The target is a tail assembly chaperone from Herbiconiux, or possibly one domain of it.

Target sequence: MTSPIDDFDAILDAAESAERAPVELEVALGDQVVTFEFIPMDGLEYSDLVATHPPRPTAQTDAGVGFNSHAAVRDLPVKYIRRVVDGERREITQEQWDRAFSRFLGRDVELAATCLWGVNFYTPNARVQQLKKA

Starting minibinder, 90 residues: SNILNYDVLGAIFQINPKAFVKLLQFAYGVGNPEKKKKEIREILEEMDLEDVEKLYDLILDLVEETEDEDKRESFKEVAEILKEVIKKKQ

Computed backbone of the complex, before any changes:
Amino acid sequence: MTSPIDDFDAILDAAESAERAPVELEVALGDQVVTFEFIPMDGLEYSDLVATHPPRPTAQTDAGVGFNSHAAVRDLPVKYIRRVVDGERREITQEQWDRAFSRFLGRDVELAATCLWGVNFYTPNARVQQLKKA
Amino acid sequence: SNILNYDVLGAIFQINPKAFVKLLQFAYGVGNPEKKKKEIREILEEMDLEDVEKLYDLILDLVEETEDEDKRESFKEVAEILKEVIKKKQ
């Protein structure tokens, strides 16, 4: 294998196999604590999700993030959400997400929306600076 | 109100996403508060001192800006944990 810094295909291969750092959120659903995992979206899919959820005129949260993050997280494709059960990731269906989300309290909705925004907002500049630190 | 300062929240997330989620869950009363505080302390003890110090300043900003009394008190408790961790690392 050639040096990774001199071989762009090798850099791309490594990037394609790297896990993106997800975030976890605990939600009380009935008498159970359910852990959801939010996975960073492909950049174009995130851009499309943002574009289809324009900010509400009177919502200060929407002005802060630039879109209706509460509606966006409700409509999040389930390939970017998993359940975590005893350290194992389990897929959920869109119907299951819709049902779970319908039971979220306002604080749960706000936290979930913040997770969607936060996991996709982790900027290339912050990552670039982290990698440059030896 | 329920409105959060997203500039401060974004800065916190960039320092440590795991700490961010646990801190907000604690402040919003999600889960067992004593277990959540223990989890927060464990994450903070693994962080670099510089990052913990930055996080402390940001949490103090949240204490000053948060109008909701319960959330503000939770952020004050987090600030005390951060101060203890900073003292240990110095």
């Amino acid at each position: 294998m050639t040096s990774p810094i001199d071989d762009f295909d090798a850099i791309l291969d490594a990037a394609e196999s790297a896990e993106r750092a997800p975030v976890e959120l605990e939600v009380a659903l009935g008498d159970q604590v359910v852990t959801f995992e939010f996975i960073p979206m492909d950049g174009l899919e995130y851009s499309d999700l943002v574009a289809t959820h324009p900010p509400r005129p009177t919502a200060q949260t929407d002005a802060g993030v630039g879109f209706n993050s509460h509606a966006a997280v409700r409509d999040l494709p389930v390939k970017y959400i998993r359940r975590v059960v005893d350290g194992e990731r389990r897929e959920i269906t869109q119907e299951q997400w819709d049902r779970a989300f319908s039971r979220f309290l306002g604080r749960d909705v706000e936290l979930a929306a913040t997770c969607l925004w936060g996991v996709n907002f982790y900027t290339p500049n912050a990552r670039v600076q982290q990698l440059k630190k030896a | 109100s329920n409105i959060l300062n997203y500039d401060v929240l974004g800065a916190i997330f960039q320092i440590n996403p795991k700490a961010f989620v646990k801190l907000l869950q604690f402040a919003y009363g999600v889960g067992n508060p004593e277990k959540k505080k223990k989890e927060i302390r464990e994450i903070l003890e693994e962080m670099d001192l510089e990052d913990v110090e930055k996080l402390y300043d940001l949490i103090l900003d949240l204490v000053e800006e948060t109008e909701d009394e319960d959330k503000r008190e939770s952020f004050k408790e987090v600030a005390e944990i951060l101060k203890e961790v900073i003292k240990k690392k110095q």

The site is mostly helical, taking in target residues Q60, T61, G64 and V65 and a face running from R107 to N125. Target strands add V23 through E26, along with V33. Below, residues belong to the binder unless labelled as the target's.

Every structure and binding change here comes from computation, not measurement. Each step applies one or two swaps to the template, meaning the best design so far.

## Step 1: V30L

Under V30L, interaction with the target is predicted to be disfavoured. The swap lengthens a hydrophobic loop side chain by one carbon. Neither version can be placed reliably on the target, so contacts offer no explanation. The starting design remains the template.

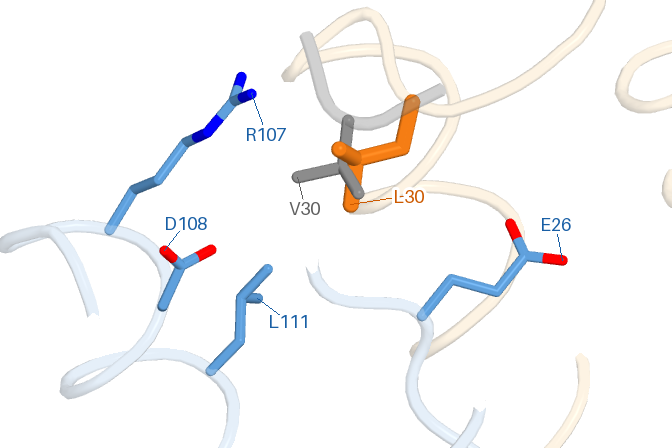
V30L near target E26, R107, D108 and L111, with the old side chain gray, the new one orange and target residues blue. In every panel, a dashed line is a polar contact in that particular model; the discussion ignores those that don't recur across predictions.

## Step 2: Q25E+N32D

With Q25E+N32D, predicted affinity increases. The binder now has a credible pose, in which E25 in helix 2 rests against target L25 and hydrogen-bonds to the backbone of target E26, despite their like charges. D32, in a loop, makes no lasting contact. A carboxylate is a good partner for an exposed backbone NH, so E25 looks the likelier contributor, but the swaps are not separated. Both enter the template.

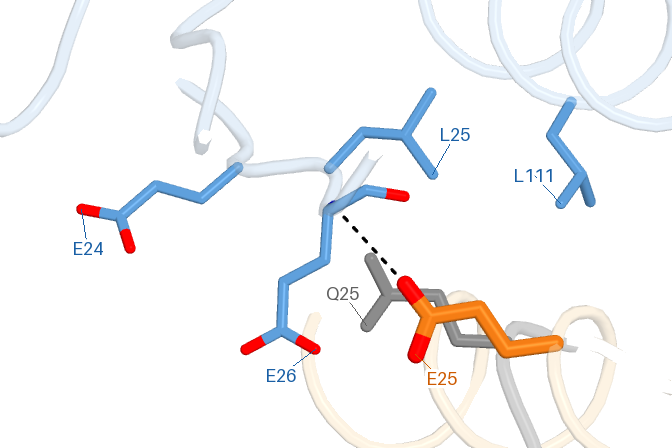
Q25E with target E24, L25, E26 and L111.

## Step 3: P17M+K54E

Here is the call for P17M+K54E: predicted binding is sharply down. In the template, P17 in helix 2 grazes target V23, while K54 in helix 4 has no steady partner. The variant has no dependable pose. Losing a proline that may shape the helix start could be responsible, as could the charge reversal. Neither swap is kept.

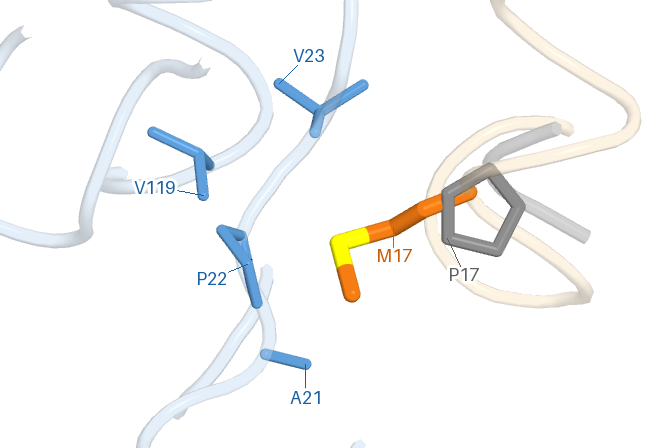
P17M beside target A21, P22, V23 and V119.

## Step 4: G31L+S74A

G31L+S74A versus the template: stronger, as modelled. Neither loop position 31 nor position 74 in helix 5 holds a target contact before or after. Elsewhere, E25 gains a backbone hydrogen bond to target R107, and Y6 stops packing against target T61. The benefit may be indirect, since replacing glycine restricts a loop and alanine suits a helix better than serine. Both swaps carry forward.

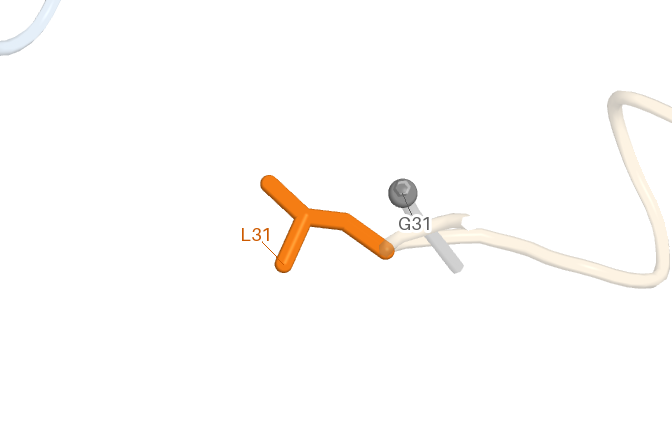
G31L, with no target residue near enough to draw.

## Step 5: Y6F+Q14M

If Y6F+Q14M is applied, binding is expected to drop steeply. Both sit in helix 1, where Y6 lies against target G64, V65 and W117, and Q14 brushes target A126 and Q130. With the tyrosine hydroxyl and glutamine amide gone, the binder no longer docks convincingly. Either polar group might matter, and the template keeps both.

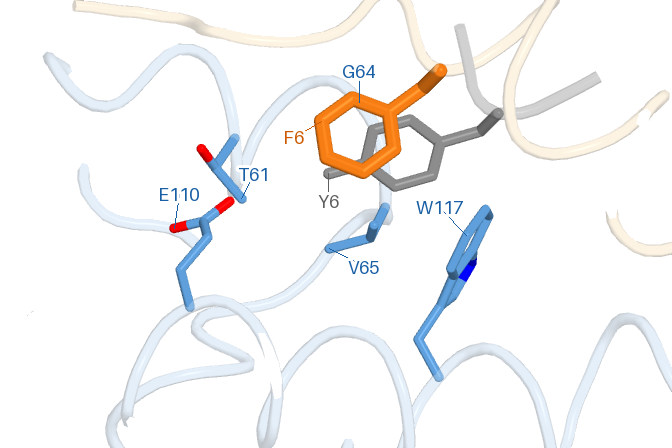
Y6F among target T61, G64, V65, E110 and W117.

## Step 6: L24W+K36R

Under L24W+K36R, the modelled interaction is strongly disfavoured. L24 in helix 2 packs against target T114, and K36 in helix 3 forms a salt bridge with target E26, but the variant has no trustworthy pose. Arginine preserves the charge, so crowding by tryptophan is my first suspicion, though this pair cannot prove it. The template stands.

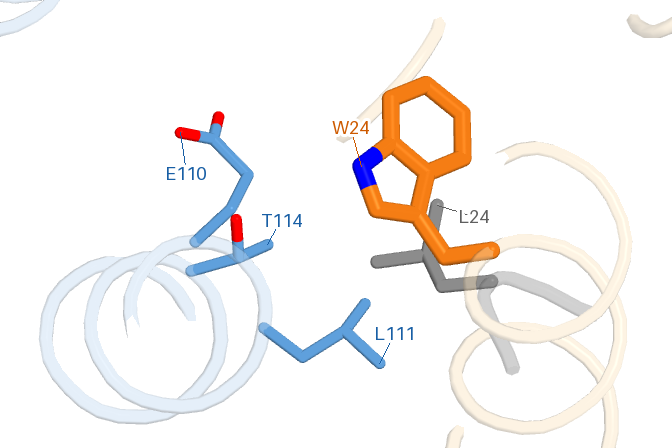
L24W near target E110, L111 and T114.

## Step 7: F20Y+E25K

The F20Y+E25K variant's predicted affinity decreases greatly. In the template's helix 2, F20 meets target T114, while E25 links target L25, E26 and R107. No reliable pose survives the swaps. Lysine might look attractive beside target E26, but its side chain cannot accept a hydrogen bond from the backbone there. The added hydroxyl at position 20 could also be costly. Both are dropped.

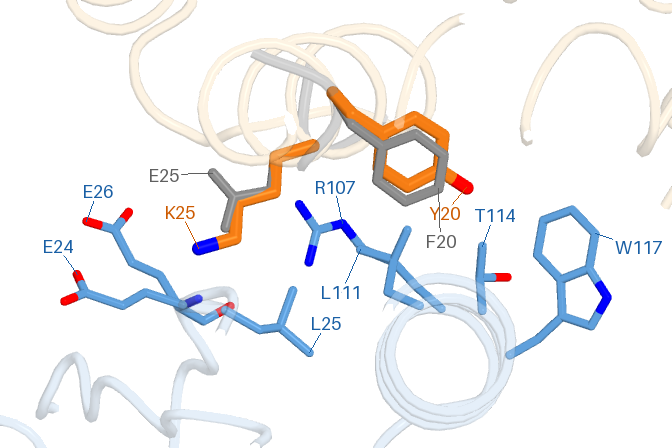
F20Y+E25K laid onto the earlier design's pose, with target L25, E26, R107, T114 and W117 among the residues drawn.

## Step 8: S1T+Y6H

For S1T+Y6H, the call is that predicted binding is down. At the N-terminus, T1 loses the glancing contact S1 has with target Q60. H6 only skims target V65, W117 and Y122, where Y6 sits against G64, V65 and W117. The smaller, more polar ring probably covers this patch less well, although S1T may share the blame. The template is unchanged.

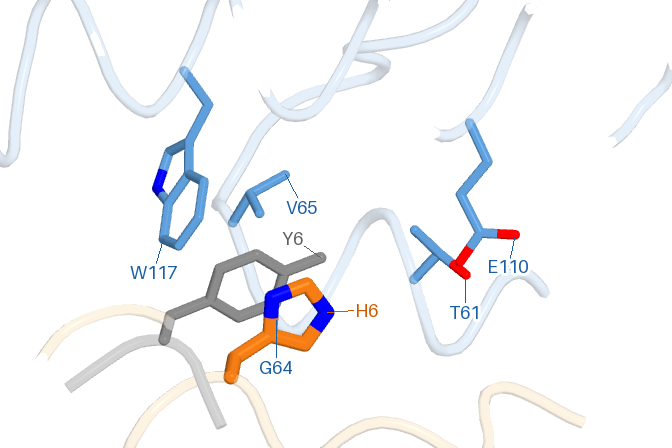
Y6H with target T61, G64, V65, E110 and W117.

## Step 9: L9V

L9V versus the template: about equivalent in predicted binding. The shorter side chain in helix 1 still reaches target W117. F13 loses its packing against target V119, and F20 against target T114, with little apparent cost, which suggests those contacts are dispensable. With no clear gain, L9 stays.

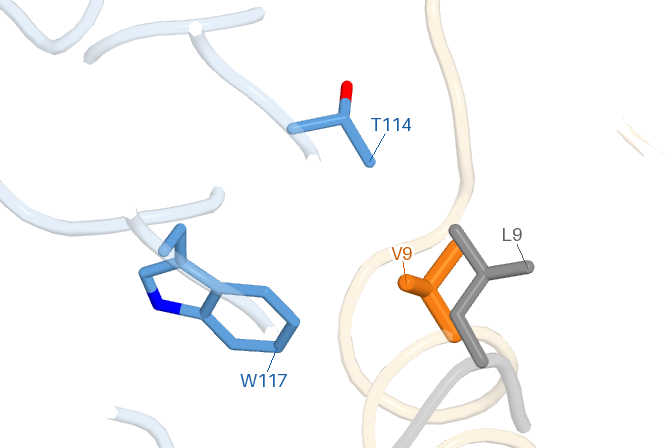
L9V next to target T114 and W117.

## Step 10: L4K+Q14Y

If L4K+Q14Y is applied, computed binding goes down. L4, in the opening loop, has no stable target contact, and Q14 only lightly touches target A126 and Q130. The variant's placement is uncertain, so contacts cannot tell us whether the new charge or the bulky ring is responsible. Neither is retained.

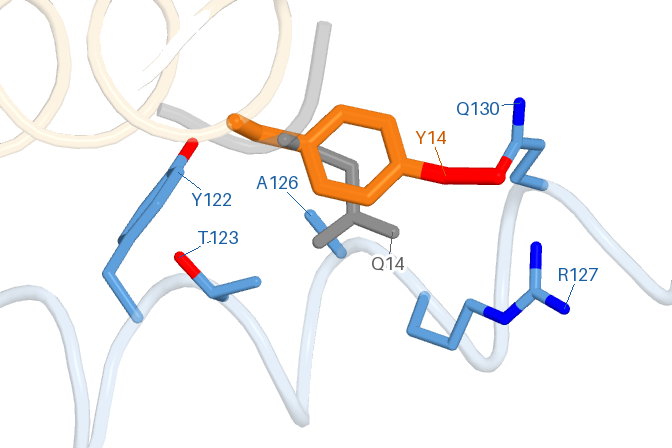
Q14Y near target Y122, T123, A126, R127 and Q130.

## Step 11: E25M

Under E25M, interaction is predicted to be heavily disfavoured. Methionine removes the like-charge pairing with target E26 and could in principle still pack against target L25, yet the binder loses its defined pose. This single swap isolates the importance of E25. Its hydrogen bonding to the target backbone probably outweighs the repulsion, which also fits the lysine result and glutamine being a weaker acceptor. E25 stays.

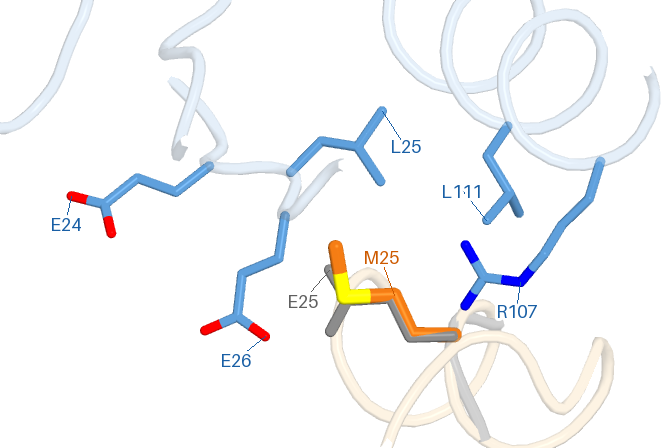
E25M laid onto the earlier design's pose, with target E24, L25, E26, R107 and L111.

## Step 12: S1F+Y28V

The S1F+Y28V variant's modelled affinity decreases. F1 trades a light touch on target Q60 for a backbone hydrogen bond to target T61 and packing against target E110 and L111. In helix 2, however, V28 reaches only target R107 and L111, where Y28 also covers E110. E25 loses its backbone hydrogen bond to target R107 as well. The terminal gains seem not to repay these losses, and the template stays put.

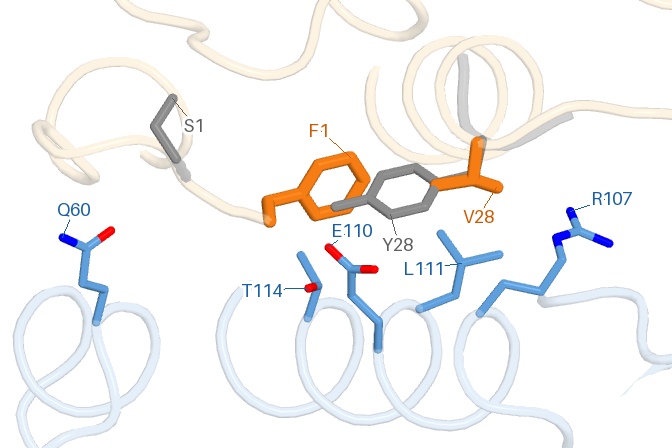
S1F+Y28V with target Q60, R107, E110, L111 and T114.

## Step 13: F13A+G29S

Here is the call for F13A+G29S: computed binding is far down. F13 in helix 1 nestles against target V23, G118 and V119, and G29, in the loop after helix 2, makes a backbone hydrogen bond to target R107. The variant cannot be placed with confidence. Alanine removes the ring, and serine may resist a backbone shape that glycine allows. Either could explain the result, and neither is kept.

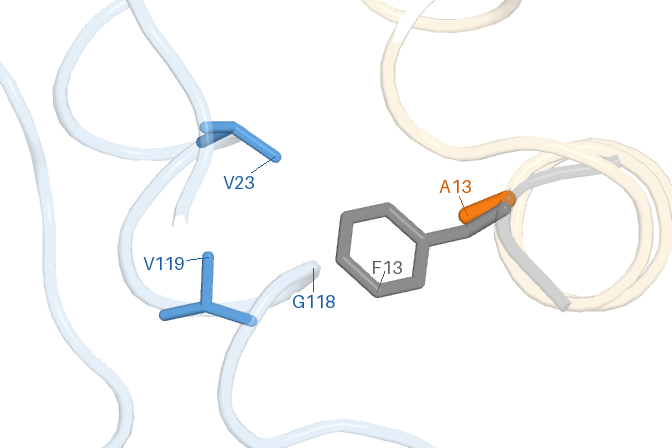
F13A laid onto the earlier design's pose, beside target V23, G118 and V119.

## Step 14: L44A

L44A versus the template: stronger in the prediction. Position 44 in helix 3 has no persistent target contact with either side chain, so the interface contacts do not explain the gain. An adjustment in the binder's own helix packing is one possibility. A44 joins the template.

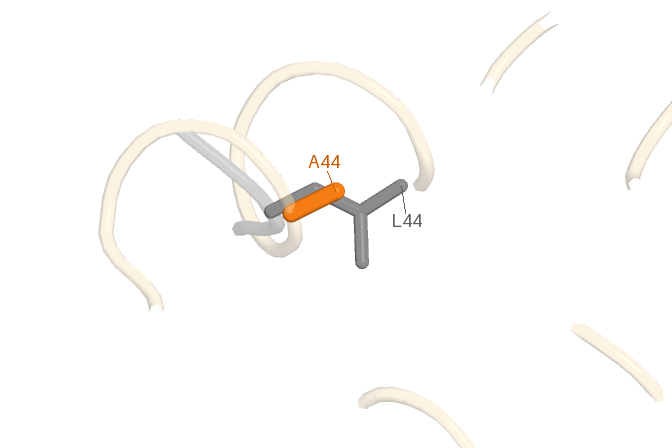
L44A, with no target residue close enough to show.

## Step 15: F20A

If F20A is applied, binding is expected to go up. A20 gives up the contact with target T114, and F13 takes it over while leaving target V23 and V119. Removing one ring may let the other settle better against the target helix. This fits the hint from step 9 that the F20 contact is dispensable. The swap carries forward.

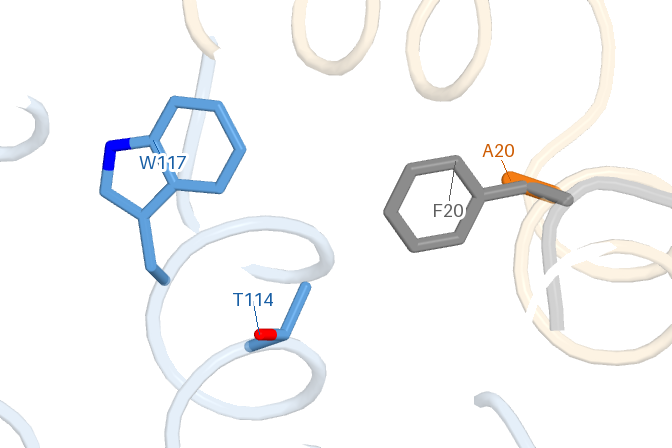
F20A beside target T114 and W117.

## Step 16: L9I+L23I

Under L9I+L23I, the modelled interaction is favoured. I9 lies against target W117 as leucine does, and position 23 in helix 2 remains without a steady target partner. A like-charge approach between K54 and target K133 disappears. That relief or subtly better packing could help, but neither swap can be credited alone. Both enter the template.

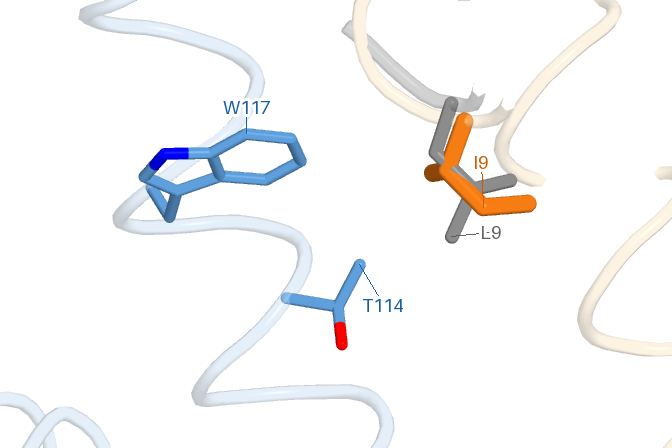
L9I with target T114 and W117.

## Step 17: F13I+G29A

The F13I+G29A variant's predicted affinity decreases sharply. I13 contacts target W117 and G118 in place of T114 and G118, and I9 loses its hold on target W117. A29 merely grazes target R107, and the backbone hydrogen bonds to that residue from both positions 25 and 29 vanish. New packing between L31 and target V33 does not compensate. Both regions appear disturbed, so either swap may contribute, and both are discarded.

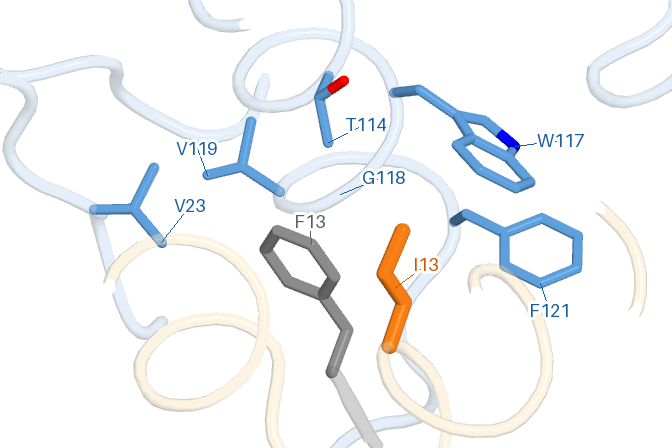
F13I among target V23, T114, W117, G118, V119 and F121.

## The resulting design

The best design is the template from step 16, carrying L9I+F20A+L23I+Q25E+G31L+N32D+L44A+S74A. It is predicted to bind far better than the start, with a confidently modelled interface.

Final sequence: SNILNYDVIGAIFQINPKAAVKILEFAYGVLDPEKKKKEIREIAEEMDLEDVEKLYDLILDLVEETEDEDKREAFKEVAEILKEVIKKKQ

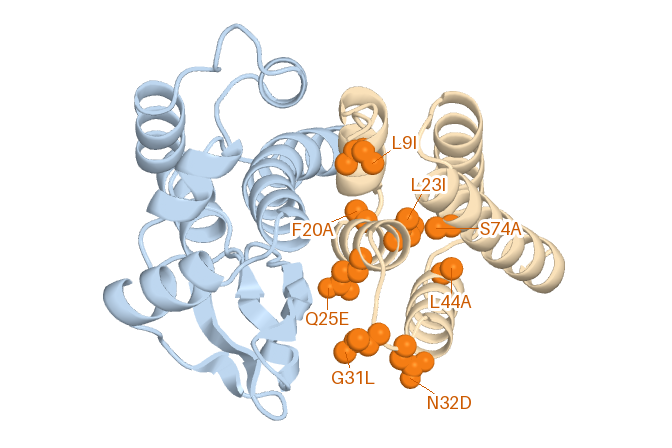
The whole final complex, with the target pale blue, the binder pale orange and side chains that differ from the start as orange spheres.

## What this target wants

Along helix 1, the predictions favour aromatic rings flanking a branched aliphatic residue. Y6 covers target G64, V65 and W117, and in the final model it also hydrogen-bonds to target E110, a possible reason to keep its hydroxyl. Position 9 meets target W117 and tolerates leucine, valine or isoleucine, while F13 lies over target T114 and G118. Further packing comes from I3 on target Q60, Q14 on target F121, and V21 on target V23, L25 and C115, though none of these is tested alone.

Around the end of helix 2, they favour glutamate at 25 for the target E26 backbone, a broad tyrosine ring at 28 across target R107, E110 and L111, and glycine at 29 for backbone bonding to target R107. K36 supplies a positive partner for target E26, which also has the binder's acidic E25 and E39 nearby. Alanine is preferred to the larger starting residues at 20 and 44.

The clearest thing to avoid is replacing E25 just to relieve charge repulsion. On the less certain evidence of paired swaps, the predictions also discourage shrinking the rings at 6, 13 and 28, replacing Q14 or P17, adding bulk at 24, or giving position 29 a side chain.